# Editing an antibody Fv against a bacterial DUF86 protein

The target is a bacterial DUF86 domain-containing protein, possibly one domain of a longer chain. The binding site is a largely helical surface with adjoining loops, mixing hydrophobic and charged side chains.

Target: MSSKDQLVLKKIQQHIESILRYCQGVRNFQQFQSDSMLVEATVFNLMQIGELAKVSLSDEAKAQLTAIPWPQLYGMRNRIVHGYAGVNMNIVWDTIQMDLPKLLEELQSIQSEN

Starting Fv: VH: EVQLVESGGGLVQPGGSLRLSCAASEFTFSSYAMSWVRQAPGKGLEWVSVITARGIINYADSVKGRFTISRDNSKNTLYLQMNSLRAEDTGVYYCARVSFRSYDYWGQGTLVTVSS VL: DIQMTQSPSSLSASVGDRVTITCQASQDIYDNLNWYQQKPGKAPKLLIFDATNLQTGVPSRFSASGSGTDFTFTISSLQPEDIATYYCHQISASGATFGQGTRLEIK

All structures and effects on binding here come from computation, not experiment. Binder residues are marked VH or VL and numbered sequentially along each chain; unmarked residues belong to the target. Each variant is built on the best design so far, the parent.

## 1. VH T28K + VH R101D

Our calculations indicate that VH T28K + VH R101D strongly disfavors complex formation. In the parent, VH Thr28 rests against Glu105, while VH Arg101 lies on Met98 and forms a salt bridge with Asp99, despite nearby Arg79. The variant cannot be placed reliably. An aspartate facing Asp99 would plausibly repel it, though the edits are not separated.

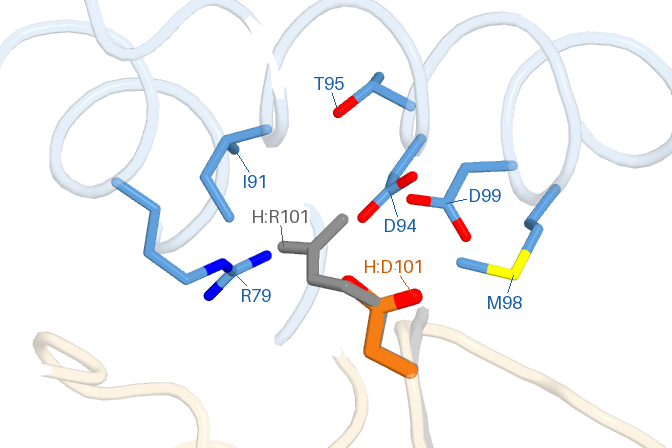
VH R101D overlaid on the parent's pose, with the old side chain gray, the new one orange, and target residues including Arg79, Met98 and Asp99 blue. Only one of the repeated predictions is pictured each time, with dashes for its possible hydrogen bonds; a bond that most other predictions lack is treated as absent in the text.

## 2. VH T52R + VL F49K

Compared with the parent, VH T52R + VL F49K produces much looser predicted binding. VH Thr52 ordinarily touches Gln97, and the framework residue VL Phe49 covers Pro71 and Gln72. No dependable binding geometry emerges. Long, charged side chains may fit these uncharged contacts poorly.

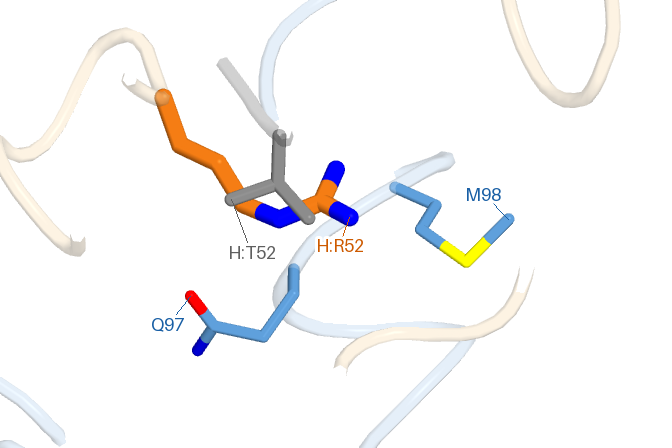
VH T52R beside target Gln97 and Met98.

## 3. VL D28E + VL Y30L

With VL D28E + VL Y30L in place, modelled binding is weaker. VL Asp28 only grazes His82, and glutamate finds no lasting partner. VL Tyr30 contacts His82 and hydrogen-bonds to Asn88, whereas leucine settles against Arg79 and Ile91. Leucine has no hydroxyl, and the missing hydrogen bond may contribute.

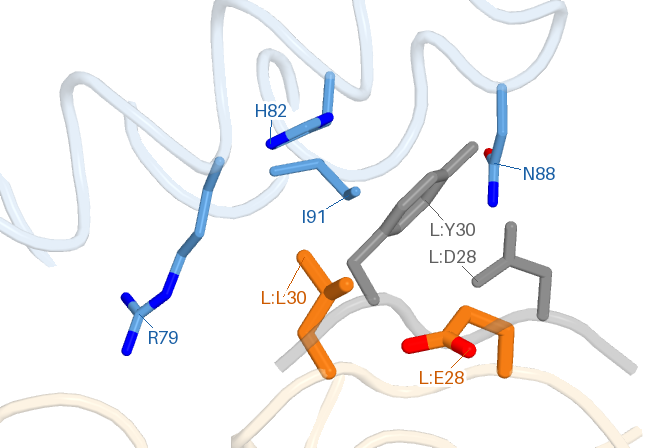
VL D28E + VL Y30L with target Arg79, His82, Asn88 and Ile91.

## 4. VH F100W + VL Y30R

In the VH F100W + VL Y30R variant, predicted recognition is poorer. At VH 100, tryptophan keeps phenylalanine's packing against Pro69, Gln72, Leu73, Asp99 and Lys102 and adds Leu103, but loses the backbone hydrogen bond to Asp99. VL Arg30 gives up Asn88, hydrogen-bonds to His82 and lies against the like-charged Arg79. VH Ala33 also leaves Met98. Either edit could be responsible.

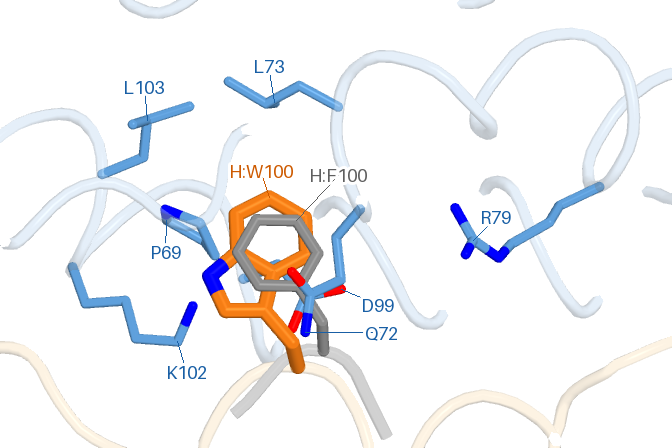
VH F100W among target Pro69, Gln72, Leu73, Asp99, Lys102 and Leu103.

## 5. VH F100Y + VH R101S

The calculations indicate that VH F100Y + VH R101S greatly disfavors the complex, leaving its geometry uncertain. Tyrosine retains the ring that sits between Pro69 and Lys102, but serine cannot replace the salt bridge from VH Arg101 to Asp99. That loss is the likelier cause.

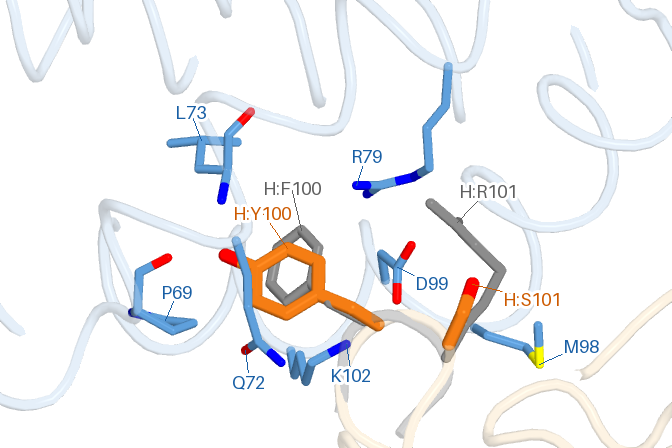
VH F100Y + VH R101S overlaid on the parent's pose near target Pro69, Met98, Asp99 and Lys102.

## 6. VH F100Y + VL D50H

VH F100Y + VL D50H produces tighter predicted binding than the parent. VH Tyr100 keeps Pro69, Asp99 and Lys102 and gains Leu103, while releasing Gln72, Leu73 and the backbone bond to Asp99. VL His50 trades aspartate's salt bridge with Arg79 for contact with Gln72.

Elsewhere, VH Arg101 meets Asp94 and no longer crowds Arg79, and VH Arg54 swaps a hydrogen bond with Gln97 for one with the Leu20 backbone. Relief of charge repulsion may help, but neither edit can be credited alone. Both carry forward.

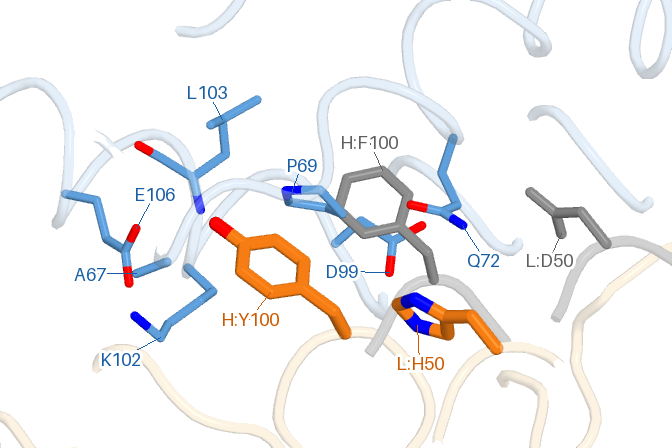
VH F100Y + VL D50H with target Pro69, Gln72, Asp99, Lys102 and Leu103.

## 7. VH R101H + VL N53T

With VH R101H + VL N53T in place, computed binding is far weaker, and the Fv has no reliable placement. VL Asn53 has no persistent target contact to lose, whereas VH Arg101 touches Asp94 and Met98 and pairs with Asp99. Histidine is shorter and mostly neutral. Like aspartate and serine, it probably cannot serve this acidic patch.

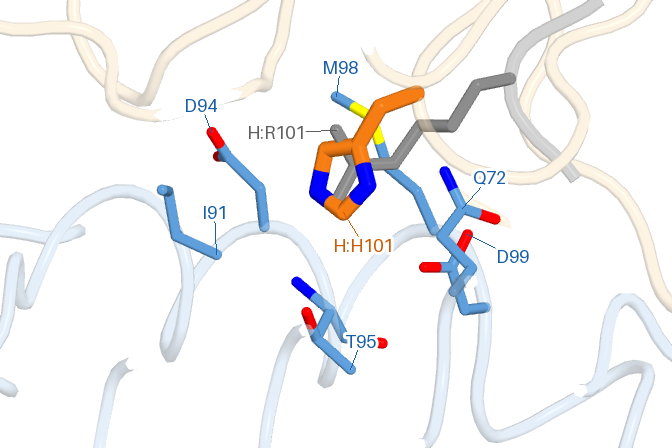
VH R101H near target Asp94, Met98 and Asp99.

## 8. VH Y32V

In the VH Y32V variant, predicted recognition is better. Valine touches Lys102, as tyrosine does. VH Ser31 regains a backbone-to-backbone hydrogen bond with Lys102 seen in the starting design, and VH Arg101 presses against Asp99. The smaller side chain may allow closer seating, even though VH Arg97 now approaches the like-charged Lys102. The edit carries forward.

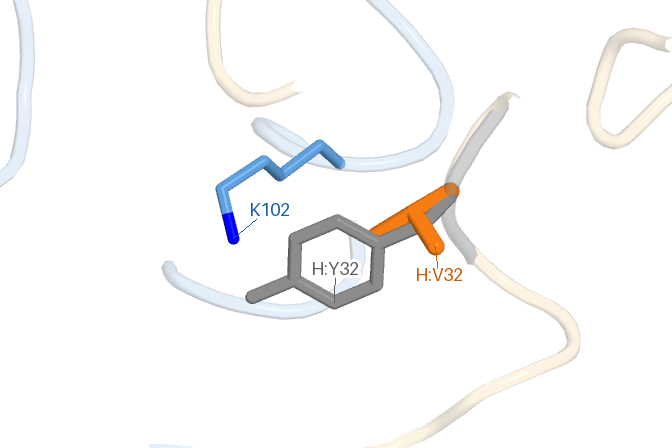
VH Y32V beside target Lys102.

## 9. VL N32Y + VL S92G

Our calculations indicate that VL N32Y + VL S92G favors complex formation. VL Tyr32 exchanges asparagine's hydrogen bond with Gln72 for packing across Gln72 and Ile91, a surface that plausibly suits a broad ring. VL Gly92, like serine, only brushes Asp94 and Met98.

The backbones of VH Arg54 and VH Gly55 gain hydrogen bonds to Arg27, and VL Tyr30 gains one to the Asn88 backbone. VH Arg54 loses its bond to Cys23, and VL Ala93 its packing against Asp94. Both edits join the parent.

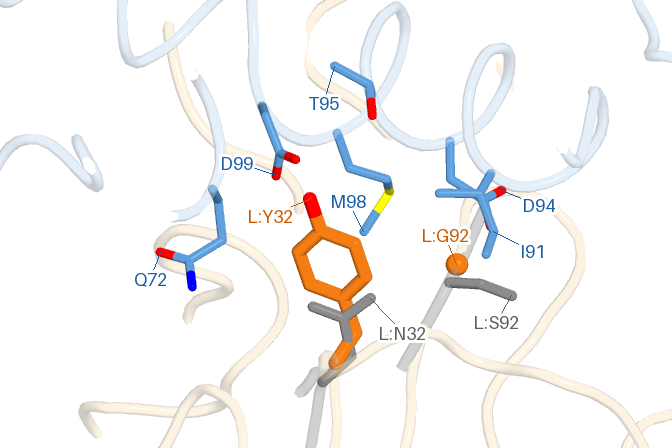
VL N32Y + VL S92G with target Gln72, Ile91, Asp94 and Met98.

## 10. VH V50P

Relative to the parent, VH V50P produces looser predicted binding. Valine's faint contact with Met98 disappears, which explains little. Proline may instead distort the backbone leading into CDR-H2.

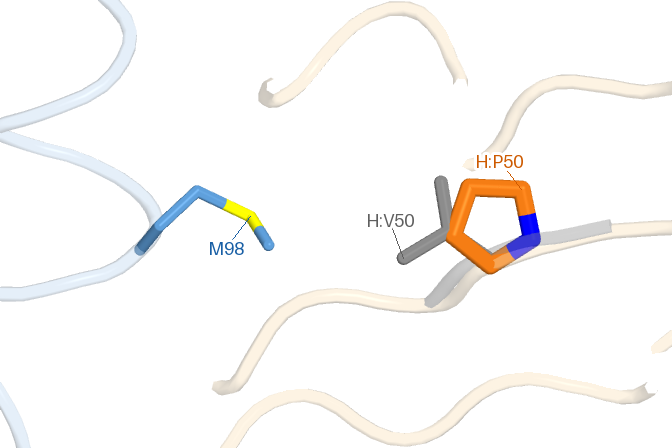
VH V50P near target Met98.

## 11. VH S99R + VL D31E

With VH S99R + VL D31E in place, modelled binding is weaker. VH Arg99 keeps serine's contact with Lys102 and adds a salt bridge to Glu106 and a hydrogen bond to the Ala67 backbone. VL Glu31 trades aspartate's hydrogen bond with Gln72 for a salt bridge to Arg79. Positive charge beside Lys102, or the lost Gln72 bond, may outweigh these new pairings.

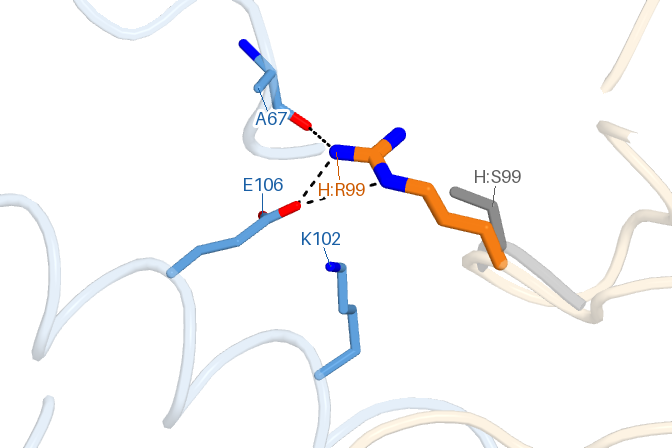
VH S99R with target Ala67, Lys102 and Glu106.

## 12. VH R54L + VL I91L

In the VH R54L + VL I91L variant, predicted recognition is much poorer, with no trustworthy model of the complex. In the parent, VH Arg54 lies along Leu20 and Pro101 and hydrogen-bonds to the Leu20 backbone, which leucine's side chain cannot do. Changing the branching of VL Ile91 could also disturb its fit against Met98.

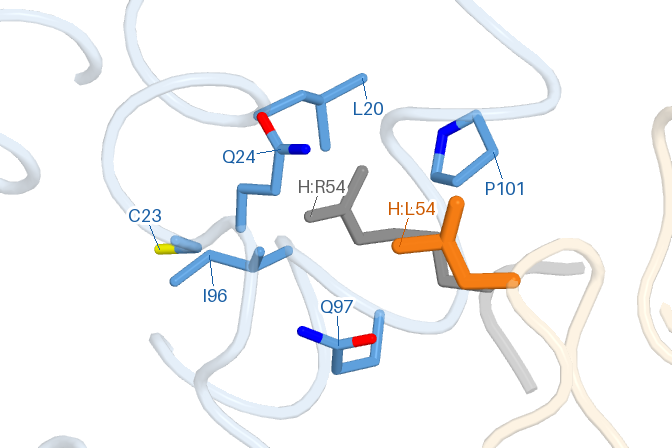
VH R54L overlaid on the parent's pose near target Leu20, Cys23, Gln97 and Pro101.

## 13. VH Y100F + VL G92S

The calculations indicate that the double reversion VH Y100F + VL G92S disfavors the complex. In this parent, VH Tyr100 hydrogen-bonds to Glu106 and the Leu103 backbone. Phenylalanine keeps Pro69, Lys102 and Leu103 but loses both bonds and its packing against Asp99 and Glu106.

VL Ser92 leans on Asp94. VH Arg54 recovers its Cys23 bond, while the CDR-H2 backbone bonds to Arg27 vanish. The tyrosine hydroxyl probably matters, although it is not tested alone.

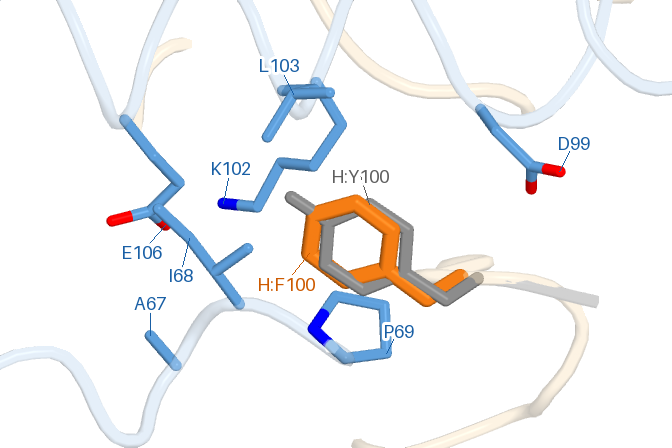
VH Y100F with target Pro69, Asp99, Lys102, Leu103 and Glu106.

## 14. VH I56V + VL Y32N

VH I56V + VL Y32N produces looser predicted binding than the parent. VH Val56 keeps isoleucine's contacts with Trp93 and Gln97 but falls short of Arg27, and VL Asn32 abandons Gln72 and Ile91. The CDR-H2 bonds to Arg27 and the VL Tyr30 bond to Asn88 also go. A new hydrogen bond from VH Thr52 to Gln97 and a salt bridge from VL Asp31 to Arg79 apparently cannot compensate.

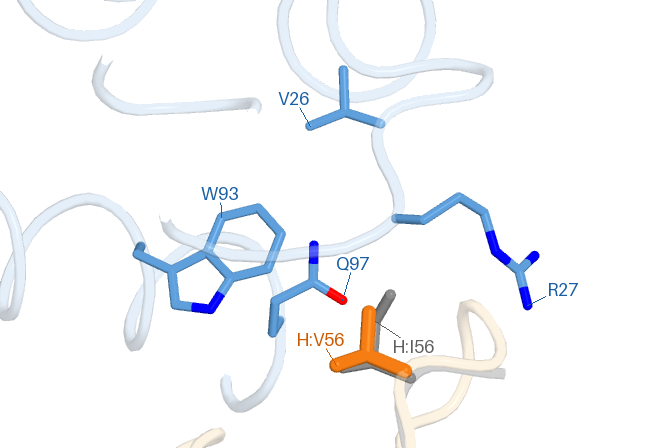
VH I56V with target Arg27, Trp93 and Gln97.

## 15. VH V98L

With VH V98L in place, computed binding is weaker. Valine sits firmly against Met98, while leucine only skims Met98 and Lys102. The compact, beta-branched shape seems to matter more than added hydrophobic bulk.

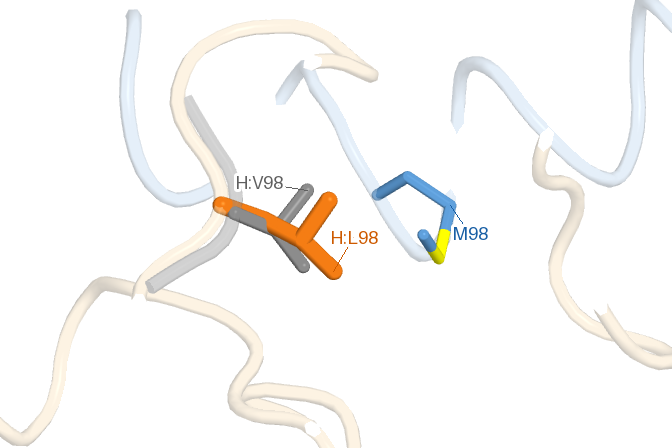
VH V98L beside target Met98.

## The final design

Variant 9 is the best overall, carrying VH Y32V + VH F100Y + VL N32Y + VL D50H + VL S92G. Its predicted binding is far better than that of the starting Fv, and its interface is modelled with confidence.

Final Fv: VH: EVQLVESGGGLVQPGGSLRLSCAASEFTFSSVAMSWVRQAPGKGLEWVSVITARGIINYADSVKGRFTISRDNSKNTLYLQMNSLRAEDTGVYYCARVSYRSYDYWGQGTLVTVSS VL: DIQMTQSPSSLSASVGDRVTITCQASQDIYDYLNWYQQKPGKAPKLLIFHATNLQTGVPSRFSASGSGTDFTFTISSLQPEDIATYYCHQIGASGATFGQGTRLEIK

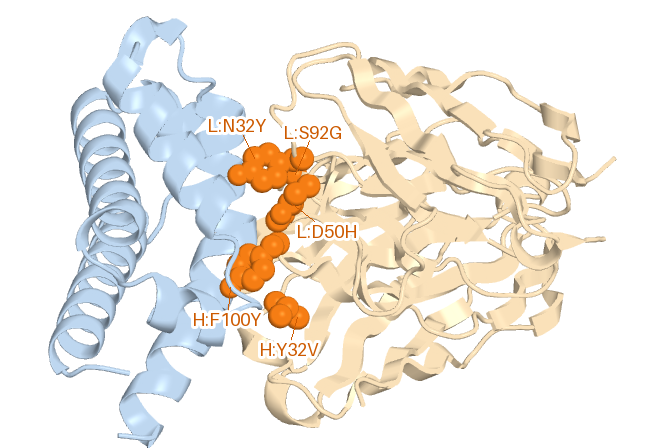
The final complex, with the target pale blue, the binder pale orange and side chains that differ from the start as orange spheres.

## What this target wants

The predictions favor arginine at VH 101, where it ultimately forms salt bridges with both Asp94 and Asp99. Beside it, they favor tyrosine at VH 100, packing against Pro69 and Lys102 and hydrogen-bonding to Glu106 and the Leu103 backbone. Met98 is best surrounded by compact nonpolar residues: VH Ala33, VH Val98, VL Ile91 and VL Ala93.

At one edge, the preferred arrangement has VH Arg54 reaching the Leu20 backbone and VH Ile56 spanning Arg27, Trp93 and Gln97. At the other, VL Tyr30 and VL Tyr32 cover Asn88, Ile91 and Gln72, with VL Asp31 and VL His50 hydrogen-bonding to Gln72. Near Lys102, valine is favored over tyrosine at VH 32.

The models argue against proline at VH 50 and leucine at VH 98. With less certainty, since those edits come in pairs, they discourage replacing VH Arg101 or VH Arg54, putting long cationic side chains at VH 52, VH 99, VL 30 or VL 49, and seeking salt bridges with Arg79 at the expense of Gln72 contacts.